The starting design was a 90-residue helical minibinder directed at a DUF4325 domain-containing protein from Bacteroidales.

Target sequence: MCSINIQTLLEGKTYPQAGAELYDILVQKMDEPKIVLDMTGVSILPSMFLNMSIGKFIDNYGVDVLRSKISFHKISVSQAQRIKDYVQKYSALS

Starting binder sequence: MRLSREQQKLIEFFVIARFLYGELGGGPEIERFAELARKKSPDQLTDEEVDAPFASSPRARRAFARMSDAELDRLVAEAIRSVERYLRAQ

Computed backbone of the complex, before any changes:
């Protein structure tokens, strides 16, 4: 339903600040049934971007909410595995 | 203005350096980072090499995520100044 273009989000920003901005957008869109993260053109996902966005979301809302609300589209197999590993490792500490 | 991909990578390097030495205060994350930095200049590192301290340490990832917006902004501003000094020295 709601779609966020990640490459556009990253433009002109540092990775951790873009992550913080994504987190704020996810919270603002919490009443949407689904939030799609469009990964077109994204070549890497630095951990500091994920820490400030996905990691912070897991800390505040839990992994079950993340999985129900957020989906990644236009993602490579390797990026999907990286995100899956990230979420599993981050969740294991909470 | 938009940051180039190279500028983003340099900023990431100096953000990580300042975070590991200043905020995290020690440990294997610092040792791994120091090893990479001895072998290559910041502009020679791959994106994976720069990311490695966070990729290998859940502790570092969580500590980074817990910074306030004010702390993050200060860290980034300092890292940007470090990039500027680095580029002038080239």
């Amino acid at each position: 339903m709601c779609s966020i273009n990640i490459q556009t989000l990253l433009e002109g920003k540092t990775y951790p600040q873009a992550g913080a901005e994504l987190y704020d957008i996810l919270v603002q869109k919490m009443d949407e049934p689904k939030i799609v993260l469009d990964m077109t053109g994204v070549s890497i996902l630095p951990s500091m971007f994920l820490n400030m966005s996905i990691g912070k979301f897991i800390d505040n809302y839990g992994v079950d909410v993340l999985r129900s609300k957020i989906s990644f589209h236009k993602i490579s197999v390797s990026q999907a595995q990286r995100i899956k590993d990230y979420v599993q490792k981050y969740s294991a500490l909470s | 203005m938009r940051l180039s991909r190279e500028q983003q990578k340099l900023i990431e390097f100096f953000v990580i350096a300042r975070f590991l030495y200043g905020e995290l205060g020690g440990g294997p994350e610092i040792e791994r980072f120091a090893e990479l930095a001895r072998k290559k200049s910041p502009d020679q590192l791959t994106d994976e090499e720069v990311d490695a301290p966070f990729a290998s340490s859940p502790r570092a990832r969580r500590a980074f995520a817990r910074m306030s917006d004010a702390e993050l902004d200060r860290l980034v501003a300092e890292a940007i100044r470090s990039v500027e000094r680095y580029l002038r020295a080239q």

All structures and binding outcomes described here came from prediction, not measurement.

Binder helix 1 lay against target Thr14, Tyr15 and Met48, while helix 3 met target Ile44, Ser47 and Met48. Helix 4 placed binder Phe64 on a nonpolar patch formed by target Pro16, Met48 and Met52, and also reached target Asn51 and Leu93. Helix 5 rested on target Thr14, Pro16 and Gln17. Each round applied edits to the current lead, the best binder up to that point.

## Round 1: K39R, V50L, R62S

Binder Lys39 and Val50 had no stable contact with the target, whereas Arg62 lay against target Leu93 and hydrogen-bonded to its backbone. After K39R, V50L and R62S, the binder was predicted to bind more tightly, and it became the current lead.

None of the new residues engaged the target steadily, but the binder shifted. Its Leu3 left the target, and its Asp47 gained contact with target Pro46 and hydrogen bonds to target Ser47. This reseating may explain the gain, which could not be assigned to one edit.

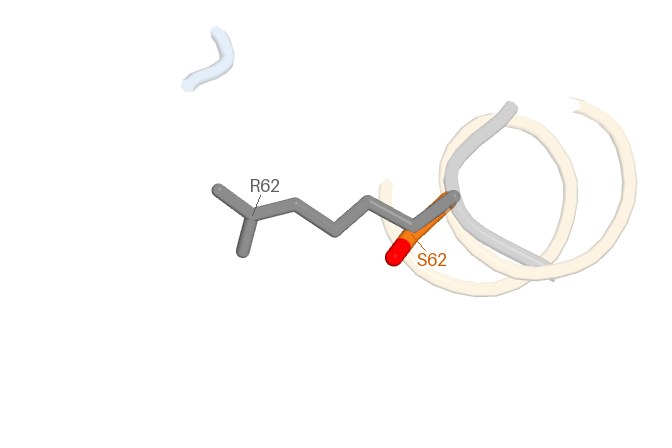
R62S, with the old binder laid onto the new pose, the old side chain gray and the new one orange; target residues, elsewhere blue, are too distant to be drawn. Dashes in these pictures mark polar contacts in a single prediction; the description keeps to bonds found in a majority of the models.

## Round 2: M1R, E12L, D73Y

Binder Met1 shared a backbone hydrogen bond with target Gly12, Glu12 rested on target Tyr15 and Met48, and Asp73 hydrogen-bonded to target Gln17. Against the current lead, the variant was predicted to bind far more weakly. It could not be placed reliably, so the cause remained unclear.

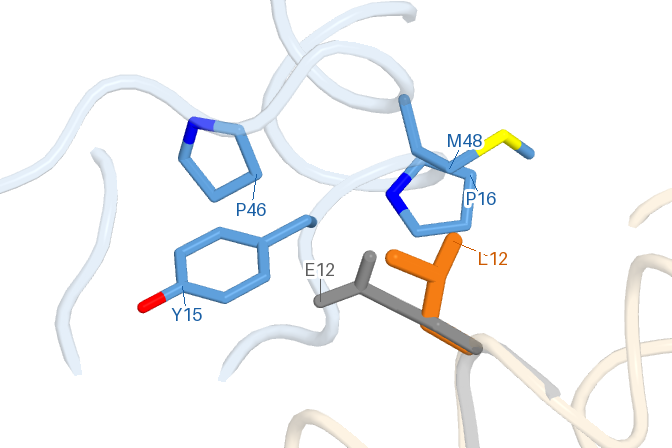
E12L, laid onto the earlier pose beside target Tyr15, Pro16, Pro46 and Met48.

## Round 3: V76I

Binder Val76 sat against target Gln17. Computed affinity following V76I turned out much lower. No dependable pose emerged, although so large a loss from one added methylene group suggested little spare room at this site.

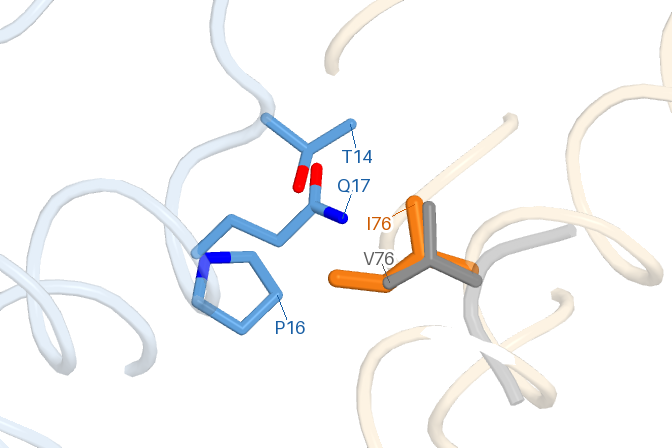
V76I, laid onto the earlier pose near target Thr14, Pro16 and Gln17.

## Round 4: Q8M, A65Q, L72M

Binder Gln8 hydrogen-bonded to the backbone of target Lys13 and touched target Tyr15. Binder Ala65 met target Lys56 through packing and a backbone hydrogen bond, and Leu72 covered target Pro16 and Gln17. Per the model, the edits probably impaired recognition severely. The binder's position was uncertain, and no single edit could be blamed.

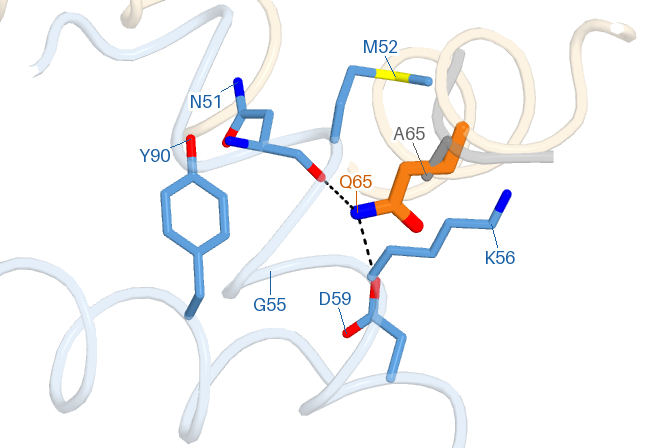
A65Q with target Asn51, Met52, Gly55, Lys56, Asp59 and Tyr90.

## Round 5: Q8Y, D47M, L72W

Binder Gln8 and Leu72 held the contacts just described, while Asp47 touched target Pro46, hydrogen-bonded to target Ser47 and formed a salt bridge with target Arg82. The combined change greatly hurt predicted binding, and no reliable pose was found. Methionine cannot reproduce a carboxylate's polar bonds, but the bulky aromatic replacements may also have contributed.

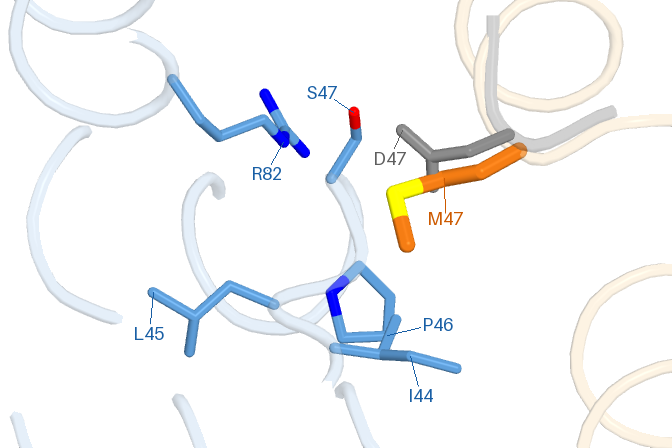
D47M, laid onto the earlier pose near target Pro46, Ser47 and Arg82.

## Round 6: D47E, D51Y, R61Q

Binder Asp47 linked target Ser47 and Arg82, and Asp51 touched target Ser47 and hydrogen-bonded to target Asn51. Binder Arg61 paired with target Asp59 and hydrogen-bonded to target Tyr90. After these edits, the binder was expected to bind far more loosely. Its placement was unresolved, plausibly because several polar contacts were disturbed together.

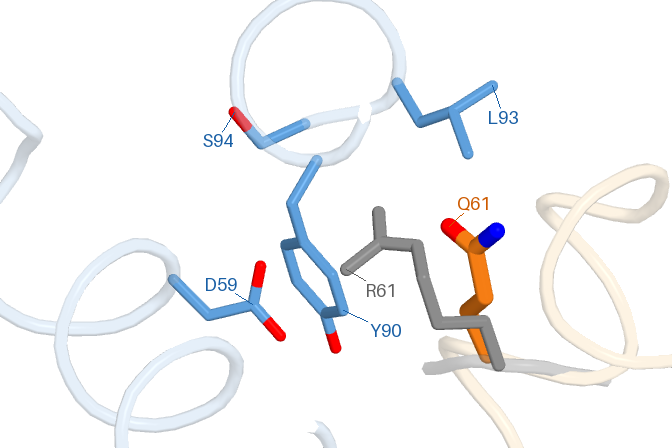
R61Q, laid onto the earlier pose near target Asp59, Tyr90 and Leu93.

## Round 7: Q8L

Binder Gln8, bonded to the target Lys13 backbone and lying against target Tyr15, was edited alone. The Q8L variant was predicted to bind more tightly than the current lead and replaced it.

Binder Leu8 gave up the hydrogen bond but packed against target Thr14 and Tyr15, while binder Arg5 gained a hydrogen bond to target Ser43. Nonpolar contact beside the tyrosine ring was probably worth more than the glutamine's bond, which must compete with water.

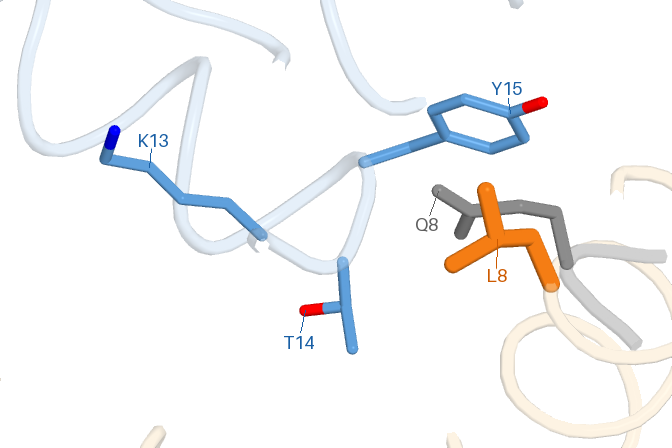
Q8L with target Lys13, Thr14 and Tyr15.

## Round 8: V76I

V76I was repeated in the lead carrying Leu8, where binder Val76 still touched target Gln17. Modelled affinity again turned out much lower.

Isoleucine kept that contact and some packing appeared elsewhere, but binder Asp47 lost its hold on target Pro46 and Ser47. The larger side chain may have nudged the binder enough to disrupt a distant anchor.

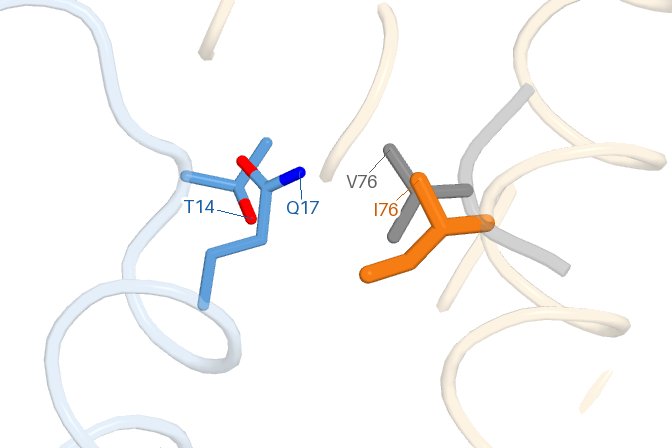
V76I with target Thr14 and Gln17.

## Round 9: F64K

Binder Phe64 occupied the patch formed by target Pro16, Met48 and Met52. According to the model, F64K sharply impaired recognition of the target.

The binder adopted a different pose, in which its Lys64 only grazed target Ser78 and Arg82. A charged side chain was presumably a poor substitute for an aromatic ring on that hydrophobic patch.

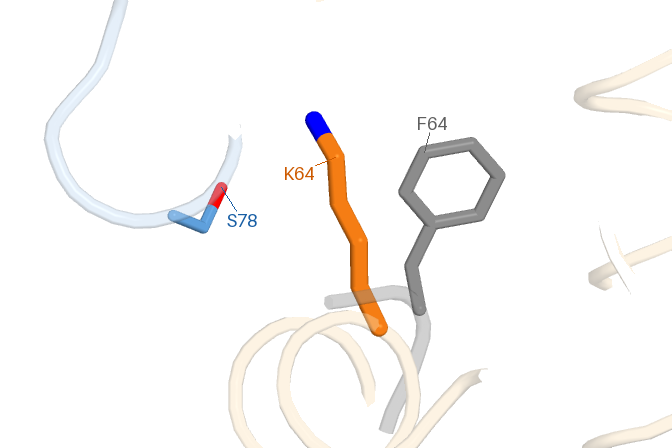
F64K near target Ser78, with the old binder laid onto the new pose.

## Round 10: R2N, R5Y, I16T

Binder Arg2 brushed target Glu11 and Gly12, Arg5 hydrogen-bonded to target Ser43, and Ile16 leaned on target Met48. The change substantially hurt computed binding.

Binder Asn2 made no lasting contact, while Tyr5 and Thr16 only skimmed target Ile44 and Met48, respectively. Binder Asp51 gained hydrogen bonds to target Ser47, but binder Leu8 and Asp47 lost contacts. Looser packing along helix 1 was a plausible cause.

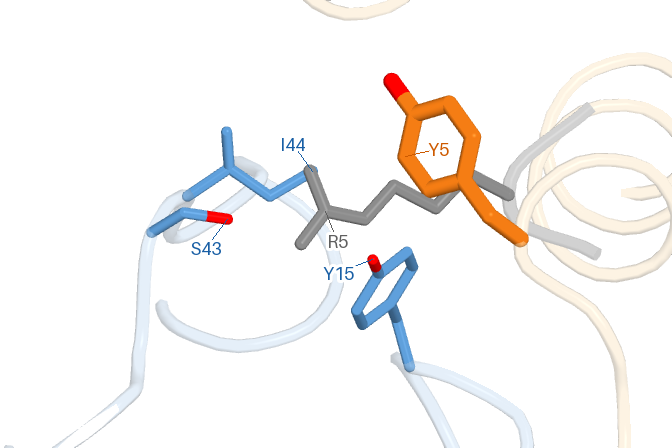
R5Y with target Tyr15, Ser43 and Ile44.

## Round 11: R61Q, L72A, D73H

Binder Arg61 lay on target Tyr90, Leu72 covered target Pro16 and Gln17, and Asp73 bonded to that glutamine. After the edits, the binder was predicted to bind much more loosely.

In a shifted pose, binder Gln61 hydrogen-bonded to target Ser47 and touched target Tyr86. Binder Ala72 scarcely reached target Met52, and His73 had no stable partner. Weakened helix 5 contacts may have contributed, although R61Q was not tested separately.

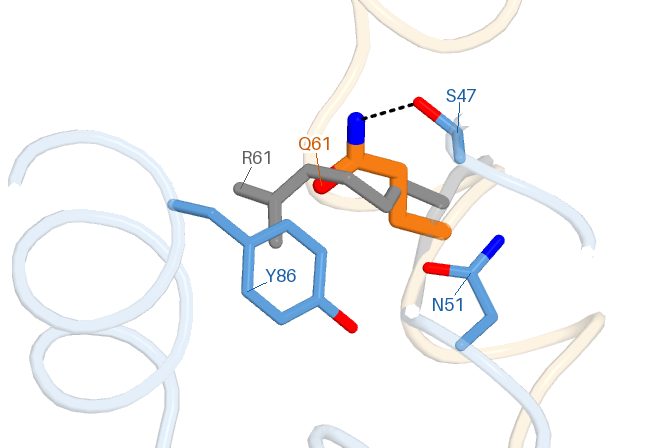
R61Q near target Ser47, Asn51 and Tyr86, with the old binder laid onto the new pose.

## Round 12: L8Q, I16L, V76I

Binder Leu8 contacted target Thr14 and Tyr15, Ile16 met target Met48, and Val76 met target Gln17. Relative to the current lead, the variant's predicted binding was far weaker.

Binder Gln8 recovered its bond to the target Lys13 backbone, Leu16 stayed on target Met48, and Ile76 added target Pro16. However, binder Asp47 again lost contacts. The result was consistent with rounds 7 and 8, which had favored leucine at position 8 and valine at 76.

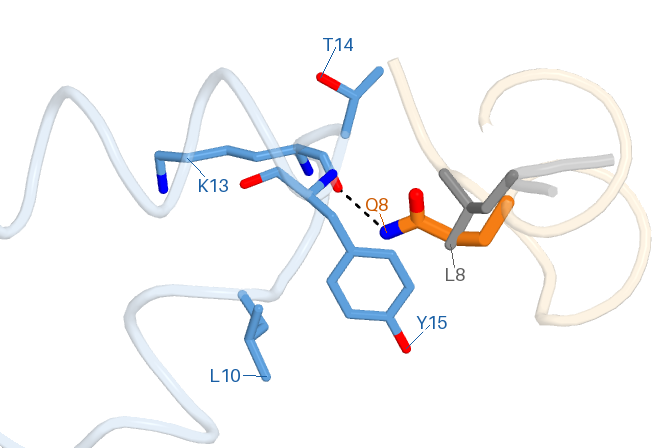
L8Q with target Leu10, Lys13, Thr14 and Tyr15.

## Round 13: R2Y, E12D, D51A

Binder Arg2 lightly touched target Glu11 and Gly12, Glu12 lay on target Met48, and Asp51 engaged target Ser47 and Asn51. Predicted affinity following these edits was much lower.

The binder sat differently, with its Tyr2 along target Gly12 to Thr14, its Asp12 hydrogen-bonded to target Ser43, and its Ala51 disengaged. The new loop contacts apparently did not make up for those surrendered.

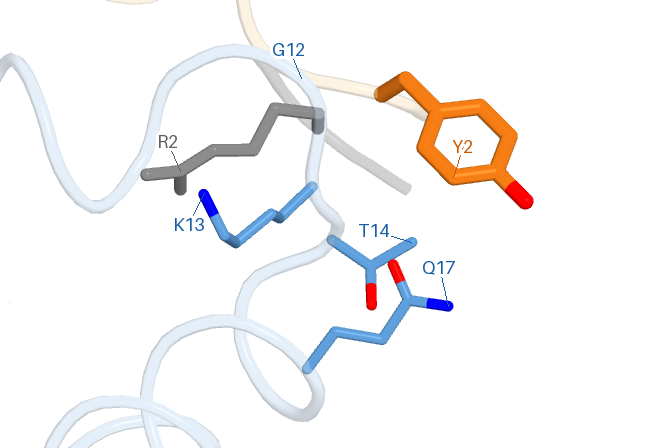
R2Y near target Gly12, Lys13, Thr14 and Gln17, with the old binder laid onto the new pose.

## Round 14: E12N, R61Y, V76I

Binder Glu12, Arg61 and Val76 rested on target Met48, Tyr90 and Gln17, respectively. In the model, these edits strongly impaired recognition. No trustworthy pose resulted. V76I had been damaging alone and might have sufficed, so little could be inferred about the other edits.

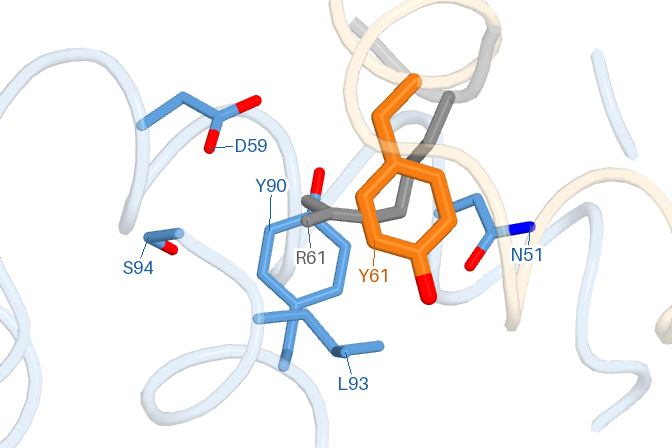
R61Y, laid onto the earlier pose near target Asn51, Asp59, Tyr90 and Leu93.

## Round 15: D73P

Binder Asp73, in helix 5, hydrogen-bonded to target Gln17. The D73P change hurt predicted binding severely.

Proline made no steady contact, binder Leu8 moved from target Tyr15 toward target Gly12 and Lys13, and binder Asp47 left target Pro46. Besides removing the hydrogen bond, proline may have distorted the helix, since it lacks a backbone amide hydrogen.

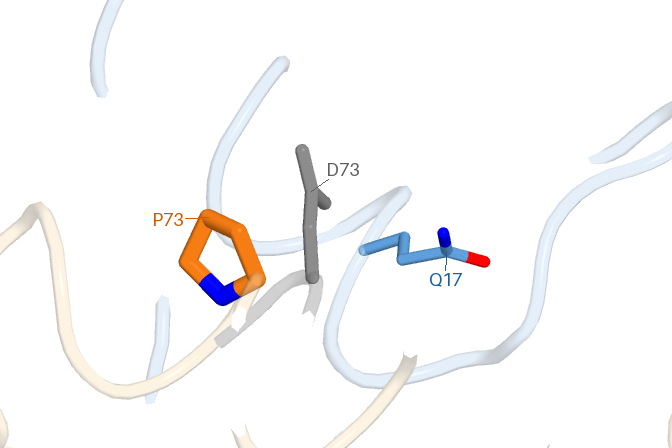
D73P with target Gln17.

## Round 16: R2Y, E12T, D51Y

Binder Arg2 grazed target Glu11 and Gly12, Glu12 touched target Met48, and Asp51 met target Ser47 and Asn51. After these edits, the binder was expected to bind far more loosely, and it could not be positioned with confidence. As in round 13, losing binder Glu12 and Asp51 may have mattered, but both rounds also included R2Y.

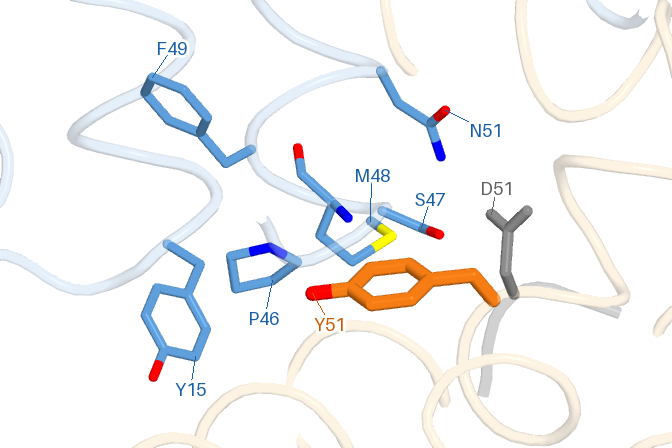
D51Y, laid onto the earlier pose near target Pro46, Ser47, Met48 and Asn51.

## Round 17: Y21R, L24G, E35R

Binder Tyr21 in helix 1, Leu24 in the following loop and Glu35 in helix 2 all lacked stable target contacts. The variant was predicted to bind more tightly than the current lead, and all three edits were carried forward.

The new residues also stayed off the target. Binder Arg61 gained contact with target Asn51 and binder Ser62 hydrogen-bonded to target Asp59, while binder Arg5 lost its bond to target Ser43. The effect was presumably indirect, and the contacts did not reveal its origin.

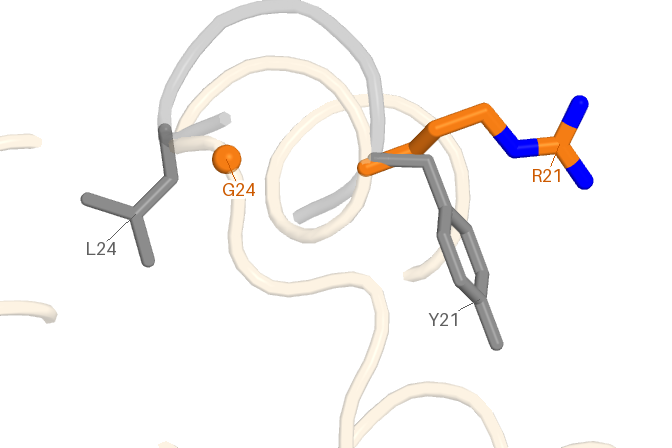
Y21R and L24G, with no target residue near enough to be drawn.

## Round 18: L72V

Binder Leu72 lay against target Pro16 and Gln17. Computed affinity following L72V turned out lower, and the current lead was retained.

Valine kept both partners, and binder Val15 and Val76 gained packing. However, binder Phe64 lost target Pro16 and binder Ser62 lost its bond to target Asp59. The shorter, beta-branched side chain may have supported neighboring helix 4 less well.

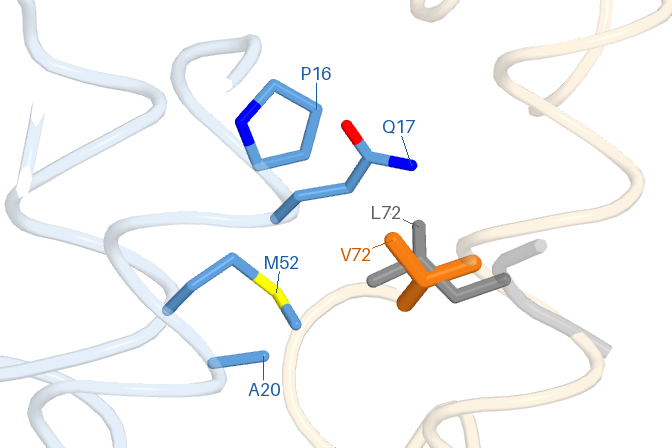
L72V with target Pro16, Gln17, Ala20 and Met52.

## The final design and what the predictions favored

The best design came from round 17 and carried Q8L, Y21R, L24G, E35R, K39R, V50L and R62S. It was predicted to bind far better than the starting design, with a confidently modelled interface.

Final binder sequence: MRLSREQLKLIEFFVIARFLRGEGGGGPEIERFARLARRKSPDQLTDEELDAPFASSPRARSAFARMSDAELDRLVAEAIRSVERYLRAQ

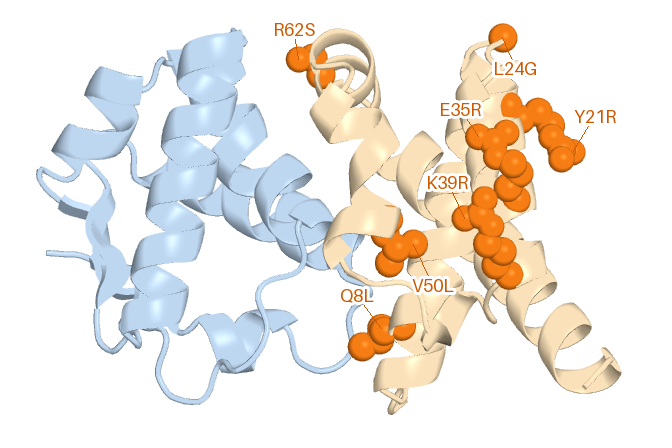
The final complex, with the target pale blue, the binder pale orange and side chains that differ from the start as orange spheres.

The predictions favored a nonpolar center, with aromatic binder Phe64 on target Pro16, Met48 and Met52, and binder Ile16 and Phe54 also covering target Met48. Single edits supported leucine over glutamine at binder position 8, against target Thr14 and Tyr15. Near target Pro16 and Gln17, size and shape appeared to matter, with leucine preferred to valine at binder position 72 and valine to isoleucine at 76.

Around that center, the favored design matched the target's polar groups. Binder Asp47 engaged target Ser47 and Arg82, and its contacts eroded in several variants with much weaker predicted binding. Binder Asp51 bonded to target Asn51, Asp73 to target Gln17, and Arg61 and Ser62 to target Asp59. Of these positions only 73 was edited alone, so the others' individual contributions remained uncertain.

The predictions argued against lysine at binder position 64, proline at 73, added bulk at 76 and replacing several polar anchors at once. They favored preserving this interface while varying residues at its edge or outside it, and judging each edit by the whole complex, since a local contact often survived while distant ones were lost.